User: The target is nitrogen regulatory protein P-II from Nitrospira.

Target sequence: MKTLIIVARDSMISDLEELLQSNGVKAYTIMSNVMGKGVTGRVFGTFLNPDTNAIIFAVLPPDQADKAVSALQTLHATRKASSCDTPIPLKVFSFPCEEHV

Starting minibinder: SREFRANNVRIVFDEDTSEEEAEAHMAAMRAVAENLARQIREAEEDDDDDDGEGGEEAREFNLELLEEILRAMERADDVYEEFERRFFES

Modelled complex:
């Protein structure tokens, strides 16, 4: 199994939910209104704004996780190209995890 | 799809999601919180020995992000516990 963590702005939640569902993600948890001033990527200029953010968690089989990550990378690249290389407030992490129950 | 909402947390399952899949999701979130806490502790130990190996600013950014994720999960922890109680005691 893999745990997928997506950090983005609250305004992106609907697009991210649609993307996850389209890629077979059946279950996930969304936390909105998080870290209005703390999630920012101060070093790289990402998430530097004190805007409201969201965190999405999903636990997926590795194949589904890879598919979801590929779709998220495409979304990021598409948005970056459309925004004149302005940093896109989207970070994606994955961890291997063991399902004990 | 089914949705449980409390405070700023929404837990969403597809209508095909079994009880066991929901339990696995909850267990995984707790395991992630434990793993993040460990990663933060290990990174704090490295701060004393960090001499600018080209990653100091990136490490500080990663630590702040991980810490905010952990805080968010701690806020959600009561919601997850309430969800499990309601979901399995119905």
């Amino acid at each position: 199994m893999k745990t997928l963590i997506i950090v983005a702005r609250d305004s992106m939640i609907s697009d991210l939910e649609e993307l996850l569902q389209s890629n077979g993600v059946k279950a996930y948890t969304i936390m909105s209104n998080v870290m209005g001033k703390g999630v920012t990527g101060r070093v790289f200029g990402t998430f530097l704004n004190p805007d409201t953010n969201a965190i999405i968690f999903a636990v997926l089989p590795p194949d589904q996780a890879d598919k979801a990550v590929s779709a998220l990378q495409t979304l990021h690249a598409t948005r970056k190209a459309s925004s004149c290389d302005t940093p896109i407030p989207l970070k994606v992490f994955s961890f291997p995890c063991e399902e004990h129950v | 799809s089914r949705e449980f909402r409390a405070n700023n947390v929404r837990i969403v399952f597809d209508e095909d999601t079994s009880e066991e899949e929901a339990e696995a999701h909850m267990a995984a979130m707790r395991a992630v919180a434990e793993n993040l806490a460990r990663q933060i502790r290990e990174a704090e130990e490295d701060d004393d020995d960090d001499d600018g190996e080209g990653g100091e600013e990136a490490r500080e950014f990663n630590l702040e992000l991980l810490e905010e994720i952990l805080r968010a999960m701690e806020r959600a922890d009561d919601v997850y516990e309430e969800f499990e109680r309601r979901f399995f005691e119905s």

Expert: Every structure and every effect on binding here is a computational prediction, not a measurement.

User: The first round is F61→I/M73→D/A76→V, in the binder's second helix. The old residues touch the target's V43, F57 and M31, respectively. Should I prioritize this variant?

Expert: No, predicted binding falls, so the starting design stays. The variant has no reliable placement on the target. Putting a charged aspartate against the target's F57 may be costly, but any of the edits could contribute.

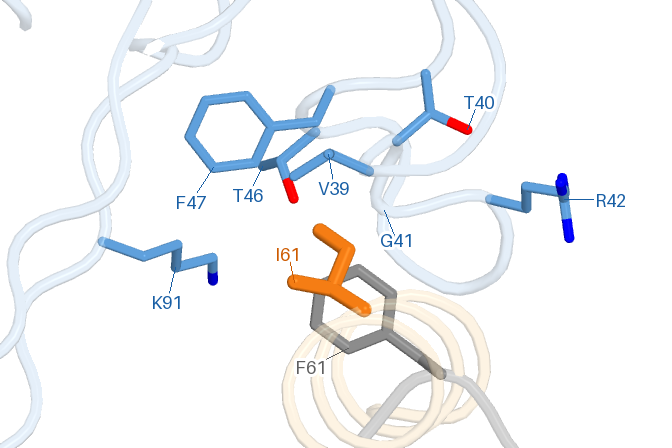
F61→I overlaid on the earlier pose near target V39, R42 and K91, with the old side chain gray, the new one orange and target residues blue. In every panel, a dashed line is a polar contact in that particular model; only those that persist from model to model count as bonds in the text.

User: N35, in the binder's first helix, only grazes the target's F95. Is N35→L bad news for binding?

Expert: No, good news: predicted binding rises, and the edit is kept. The contact remains light, but leucine probably suits that aromatic neighbor better than a polar amide does.

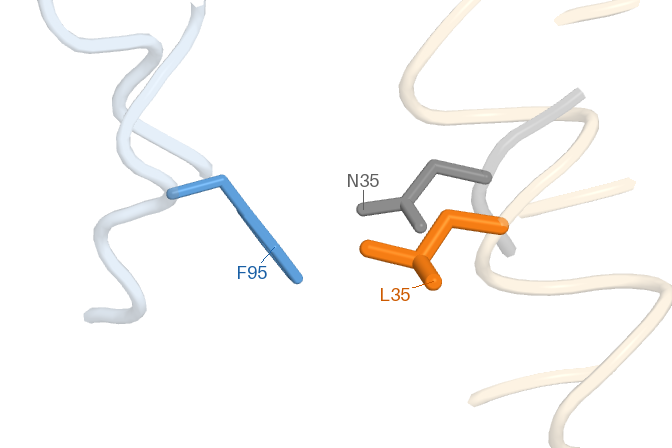
N35→L beside target F95.

User: Next is N8→E/F13→P/I69→F. Binder loop residue N8 hydrogen-bonds to target S32, strand residue F13 rests on target A27, and helical I69 meets target I5, V7, I55 and F57. Briefly, how does binding change?

Expert: It erodes sharply in the prediction, and the edits are dropped. No dependable pose emerges. Proline may distort the strand, and phenylalanine may crowd a site that isoleucine already fills.

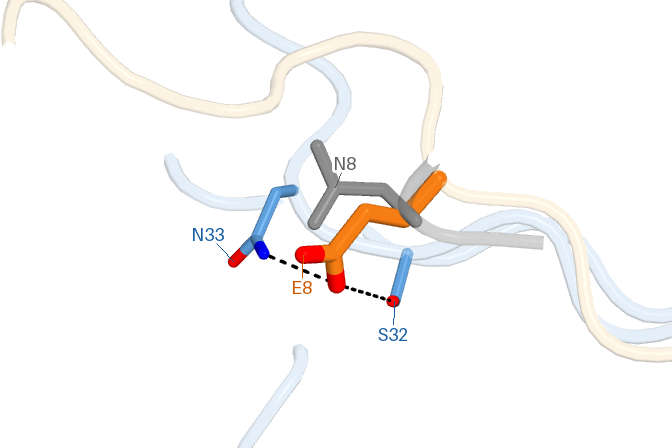
N8→E near target S32 and N33.

User: Should I prioritize R10→A/V12→A/F13→H? On the binder's strand, R10 and V12 pair backbones with target I30 and Y28, R10 forms a salt bridge to target E17, and F13 touches target A27.

Expert: No, set it aside: predicted binding falls steeply, and the docking is uncertain. Alanine can still make backbone hydrogen bonds, which suggests the strand also needs its side chains for packing and charge pairing.

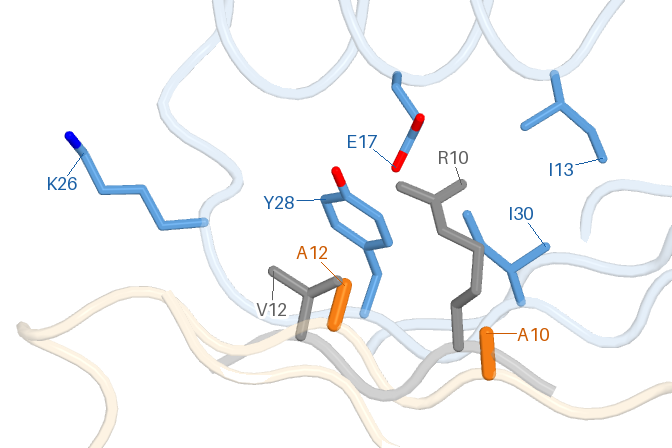
R10→A/V12→A near target E17, Y28 and I30.

User: In the binder's second helix, A72 sits against target M31, and R75 hydrogen-bonds to the backbone of target S32. Is A72→K/R75→L bad news?

Expert: Yes, modelled binding suffers, so neither edit stays. There is no trustworthy pose to inspect, but lysine may be too long for its site, and leucine's side chain cannot donate a hydrogen bond.

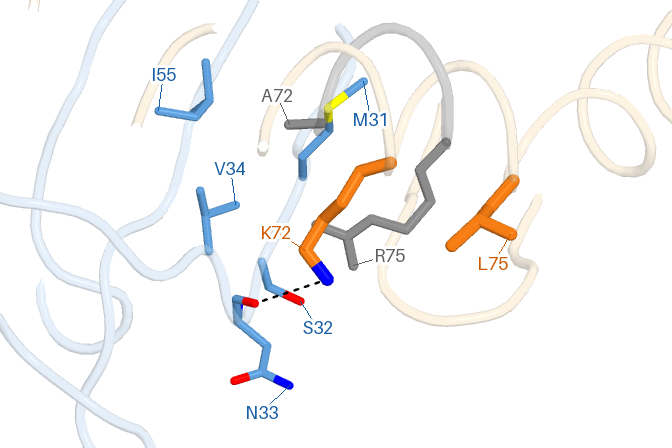
A72→K/R75→L near target M31, S32 and N33.

User: What does A72→M do alone, at that same contact with target M31?

Expert: It weakens predicted binding and is discarded, again without a clear pose. Since even a nonpolar replacement fares worse, the likely problem is lack of room.

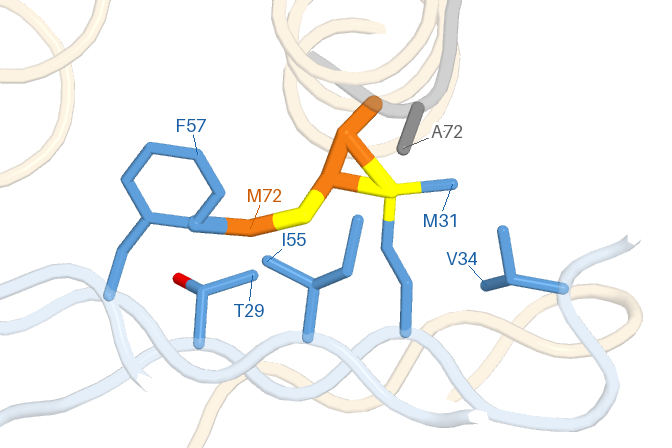
A72→M near target M31, V34 and I55.

User: I11, on the binder's strand, lightly brushes target Y28 and T29. Does I11→H deserve priority?

Expert: No, computed binding falls, and isoleucine stays. Histidine packs against target T29 and hydrogen-bonds to it. The binder's first helix also trades contacts, gaining some with target Y28, T29 and F57 while losing others with A58, V59 and F95. That rearrangement may cost more than the new bond returns.

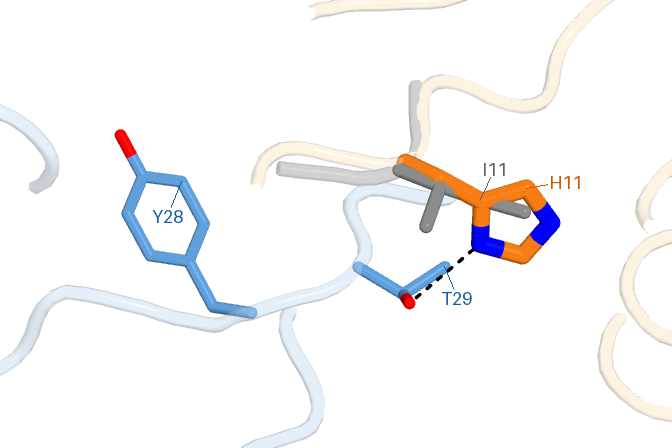
I11→H beside target Y28 and T29.

User: Is F61→Y/L66→R, in the binder's second helix, bad for binding? F61 now lies against target V39 and K91, while L66 has no lasting target contact.

Expert: No, predicted binding rises, making this the best design so far. Y61 only skims target K91, and R66 has no steady partner. Elsewhere, binder H25, M29 and M73 gain contacts with target Y28, T29 and M31, while other packing is lost. The contacts offer no clear explanation, though more polar residues may suit partly exposed positions.

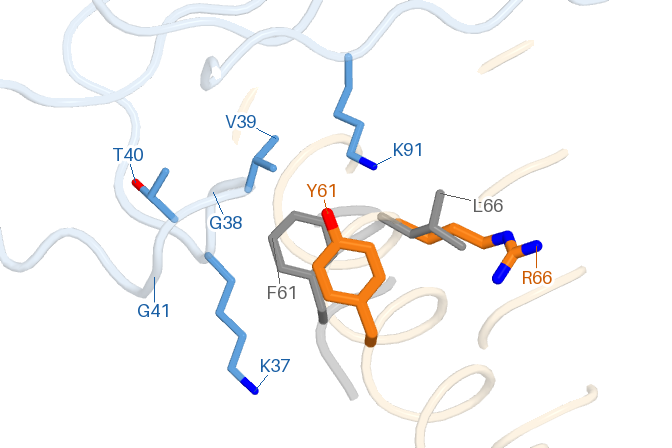
F61→Y/L66→R with target V39 and K91.

User: Binder strand residue V9 grazes target T29, I30 and M31. In the second helix, E64 grazes target R42, and L65 presses on target F93. How does V9→D/E64→S/L65→M affect binding?

Expert: It greatly erodes predicted binding and is not kept. The binder finds no convincing position. One suspect is aspartate, which favors strands less than valine and brings a charge close to the target's M31.

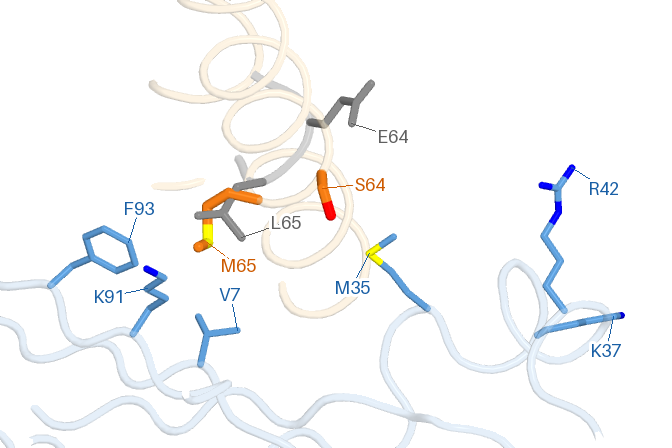
E64→S/L65→M near target V7, R42 and F93.

User: Should I prioritize M26→R/E68→A/M73→F? M26, in the binder's first helix, has no steady target partner. In the second, E68 touches target M35, and M73 touches target M31 and F57.

Expert: Yes, predicted binding rises, and all three edits carry forward. F73 keeps both contacts and adds target I5, A68 only brushes the target, and R26 stays unengaged. Binder R75 gains a hydrogen bond to target S32, though binder D14 loses one to target K26. The phenyl ring plausibly fills the hydrophobic patch better, but its effect is not isolated.

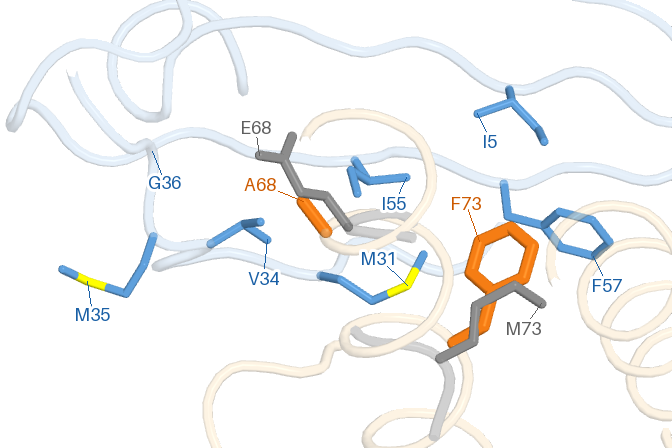
E68→A/M73→F near target I5, M31, M35 and F57.

User: Does F13→L/M29→R/E53→D spell trouble? Binder F13 rests on target A27, first-helix M29 lies on target T29 and F57, and second-helix E53 makes no stable contact.

Expert: Yes, predicted binding suffers badly, so the set is dropped. L13 hardly reaches target A27, and R29 keeps target F57 but loses T29. Thinner strand packing and a charge in a largely nonpolar patch probably outweigh the packing gained elsewhere.

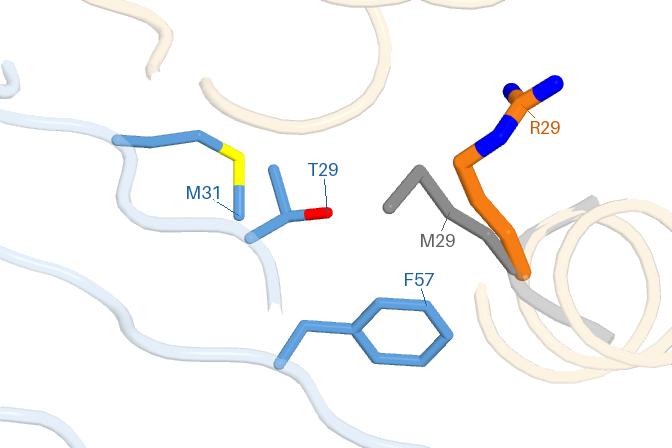
M29→R near target T29, M31 and F57.

User: Binder loop residue D14 touches target K26, first-helix V32 touches target T3 and F95, and second-helix E67 has no regular partner. What does D14→E/V32→T/E67→R do?

Expert: It boosts predicted binding and becomes the best design so far. E14 keeps target K26, T32 keeps only target F95, and R67 has no steady contact. Binder Y80 also loses a hydrogen bond to target T29, so the contacts do not explain the gain.

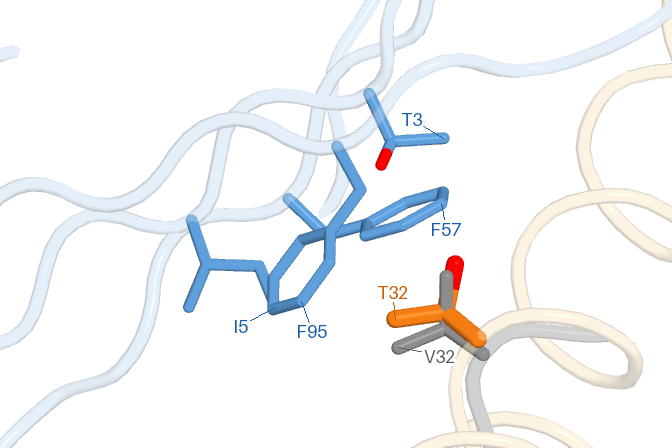
V32→T near target T3, F57 and F95.

User: Is D46→E/E57→A/E89→G worth prioritizing? Binder D46 and E89 are in loops, E57 is in the second helix, and none consistently touches the target.

Expert: There is no particular reason to: predicted binding is about the same, and the edits are not adopted. The new residues also lack steady contacts, which probably explains the indifference.

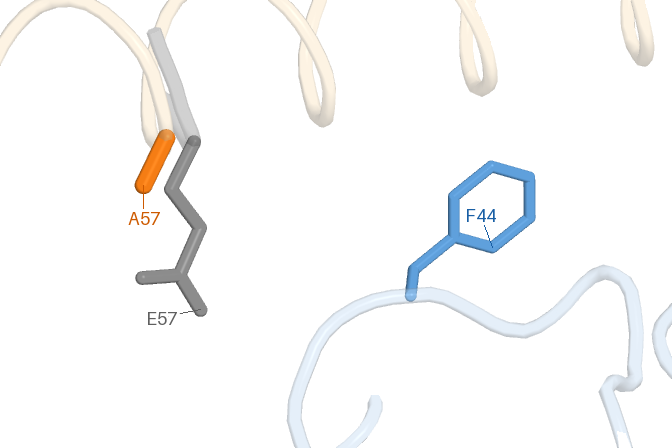
E57→A with target F44.

User: Is N8→D/R10→K/F13→I bad news? Binder N8 hydrogen-bonds to target S32 and touches N33, binder R10 engages target E17 and I30, and F13 sits on target A27.

Expert: Yes, expected binding suffers, and the best design so far stands. K10 preserves the salt bridge and backbone pairing. D8 still pairs with the backbone of target S32 but loses the additional hydrogen bond, and I13 only skims target A27. Loosening at both ends of the strand may be responsible.

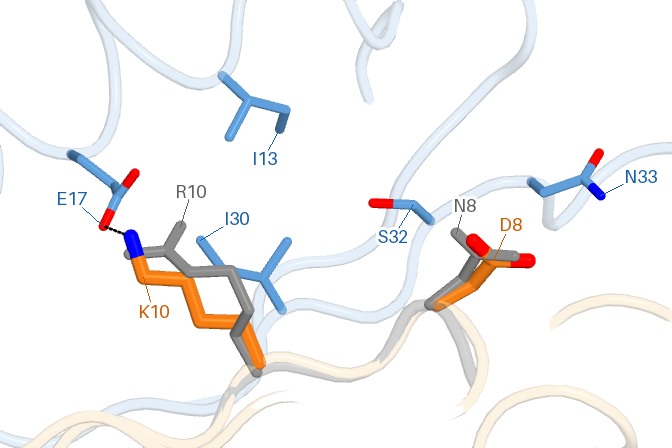
N8→D/R10→K near target E17, I30, S32 and N33.

User: How does R10→M/F73→Y change things? Binder R10 makes the salt bridge to target E17, and F73 covers target I5, M31 and F57.

Expert: It cuts predicted binding severely, and neither edit is kept. M10 holds on to target I30 but loses the salt bridge. Y73 loses target M31, and binder R75 loses its hydrogen bonds to target S32 and N33. The missing charge pair, a hydroxyl in a nonpolar site, or both could account for the drop.

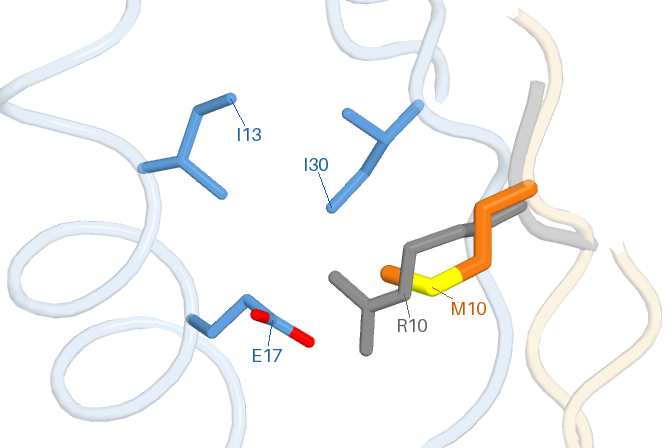
R10→M near target I13, E17 and I30.

User: Should I prioritize N8→I/M29→H/F73→M? Binder N8 meets target S32 and N33, M29 meets target T29 and F57, and F73 meets target I5, M31 and F57.

Expert: No, leave it out: predicted binding falls a long way. I8 retains only backbone pairing with target S32, while H29 and M73 each retain only target F57. Binder R75 again loses its hydrogen bonds. New bonds from binder E14 and H25 apparently cannot offset these combined losses.

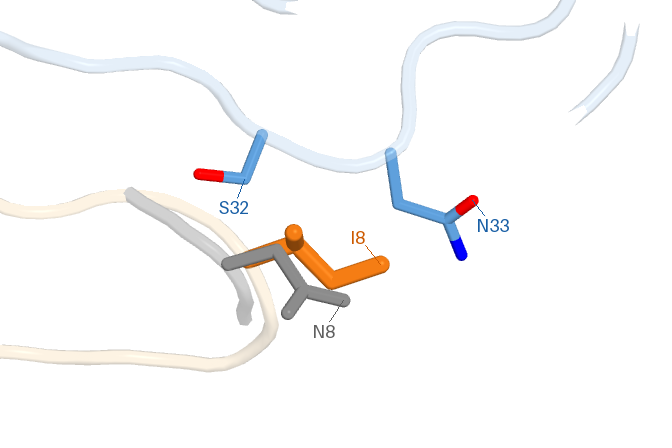
N8→I beside target S32 and N33.

User: In the binder's second helix, E60 has no persistent contact, L65 lies on target V7 and F93, and A72 touches target M31. Does E60→D/L65→Q/A72→G hurt?

Expert: Yes, modelled binding suffers, and the edits are dropped. Q65 exchanges its nonpolar packing for a hydrogen bond to target K91, and G72 scarcely reaches target M31. That bond may be a poor trade, and glycine may also loosen the helix.

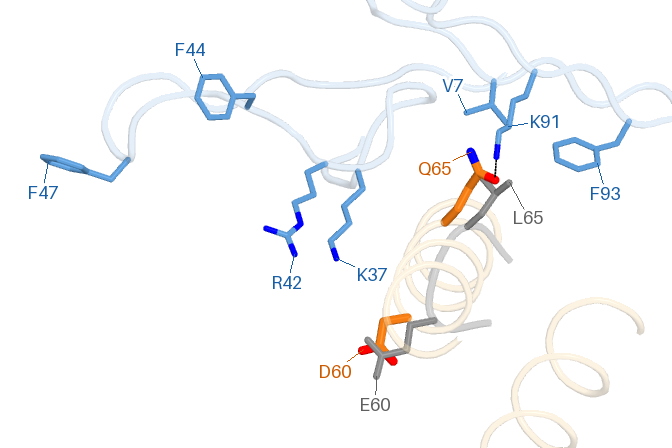
E60→D/L65→Q near target V7, K91 and F93.

User: Which design comes out best overall?

Expert: The one carrying D14→E/M26→R/V32→T/N35→L/F61→Y/L66→R/E67→R/E68→A/M73→F. Its predicted binding is far better than the starting design's, and its interface is modelled with confidence.

Final sequence: SREFRANNVRIVFEEDTSEEEAEAHRAAMRATAELLARQIREAEEDDDDDDGEGGEEAREYNLELRRAILRAFERADDVYEEFERRFFES

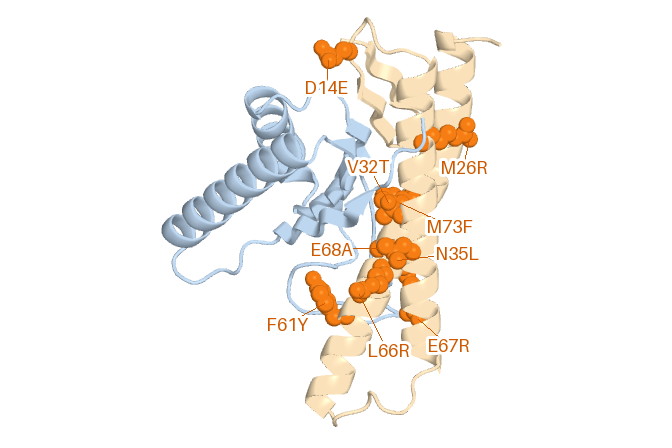
The final complex, with the target pale blue, the binder pale orange and side chains that differ from the start as orange spheres.

User: What does this target want from a binder?

Expert: The predictions favor a strand and adjoining loop that pair backbones with target Y28, I30 and S32. Along that edge, the preferred binder has asparagine at 8 for extra hydrogen bonding, valines at 9 and 12, arginine at 10 opposite target E17, and phenylalanine at 13 against target A27.

They also favor nonpolar helix side chains over the target's sheet. Binder M29, L65, I69 and F73 cover target I5, V7, M31, I55, F57 and F93, while binder L35 meets target F95. Alanine seems the best size at binder position 72. Around this core, binder Y61 rests on target F44 and F47, and binder R71 and R75 hydrogen-bond to the target's loop backbone.

The predictions disfavor variants that put charged or polar groups into the hydrophobic patch, strip or disrupt the strand's side chains, or enlarge binder A72. Only N35→L, A72→M and I11→H are assessed alone, so the other preferences are inferences from grouped edits and modelled contacts.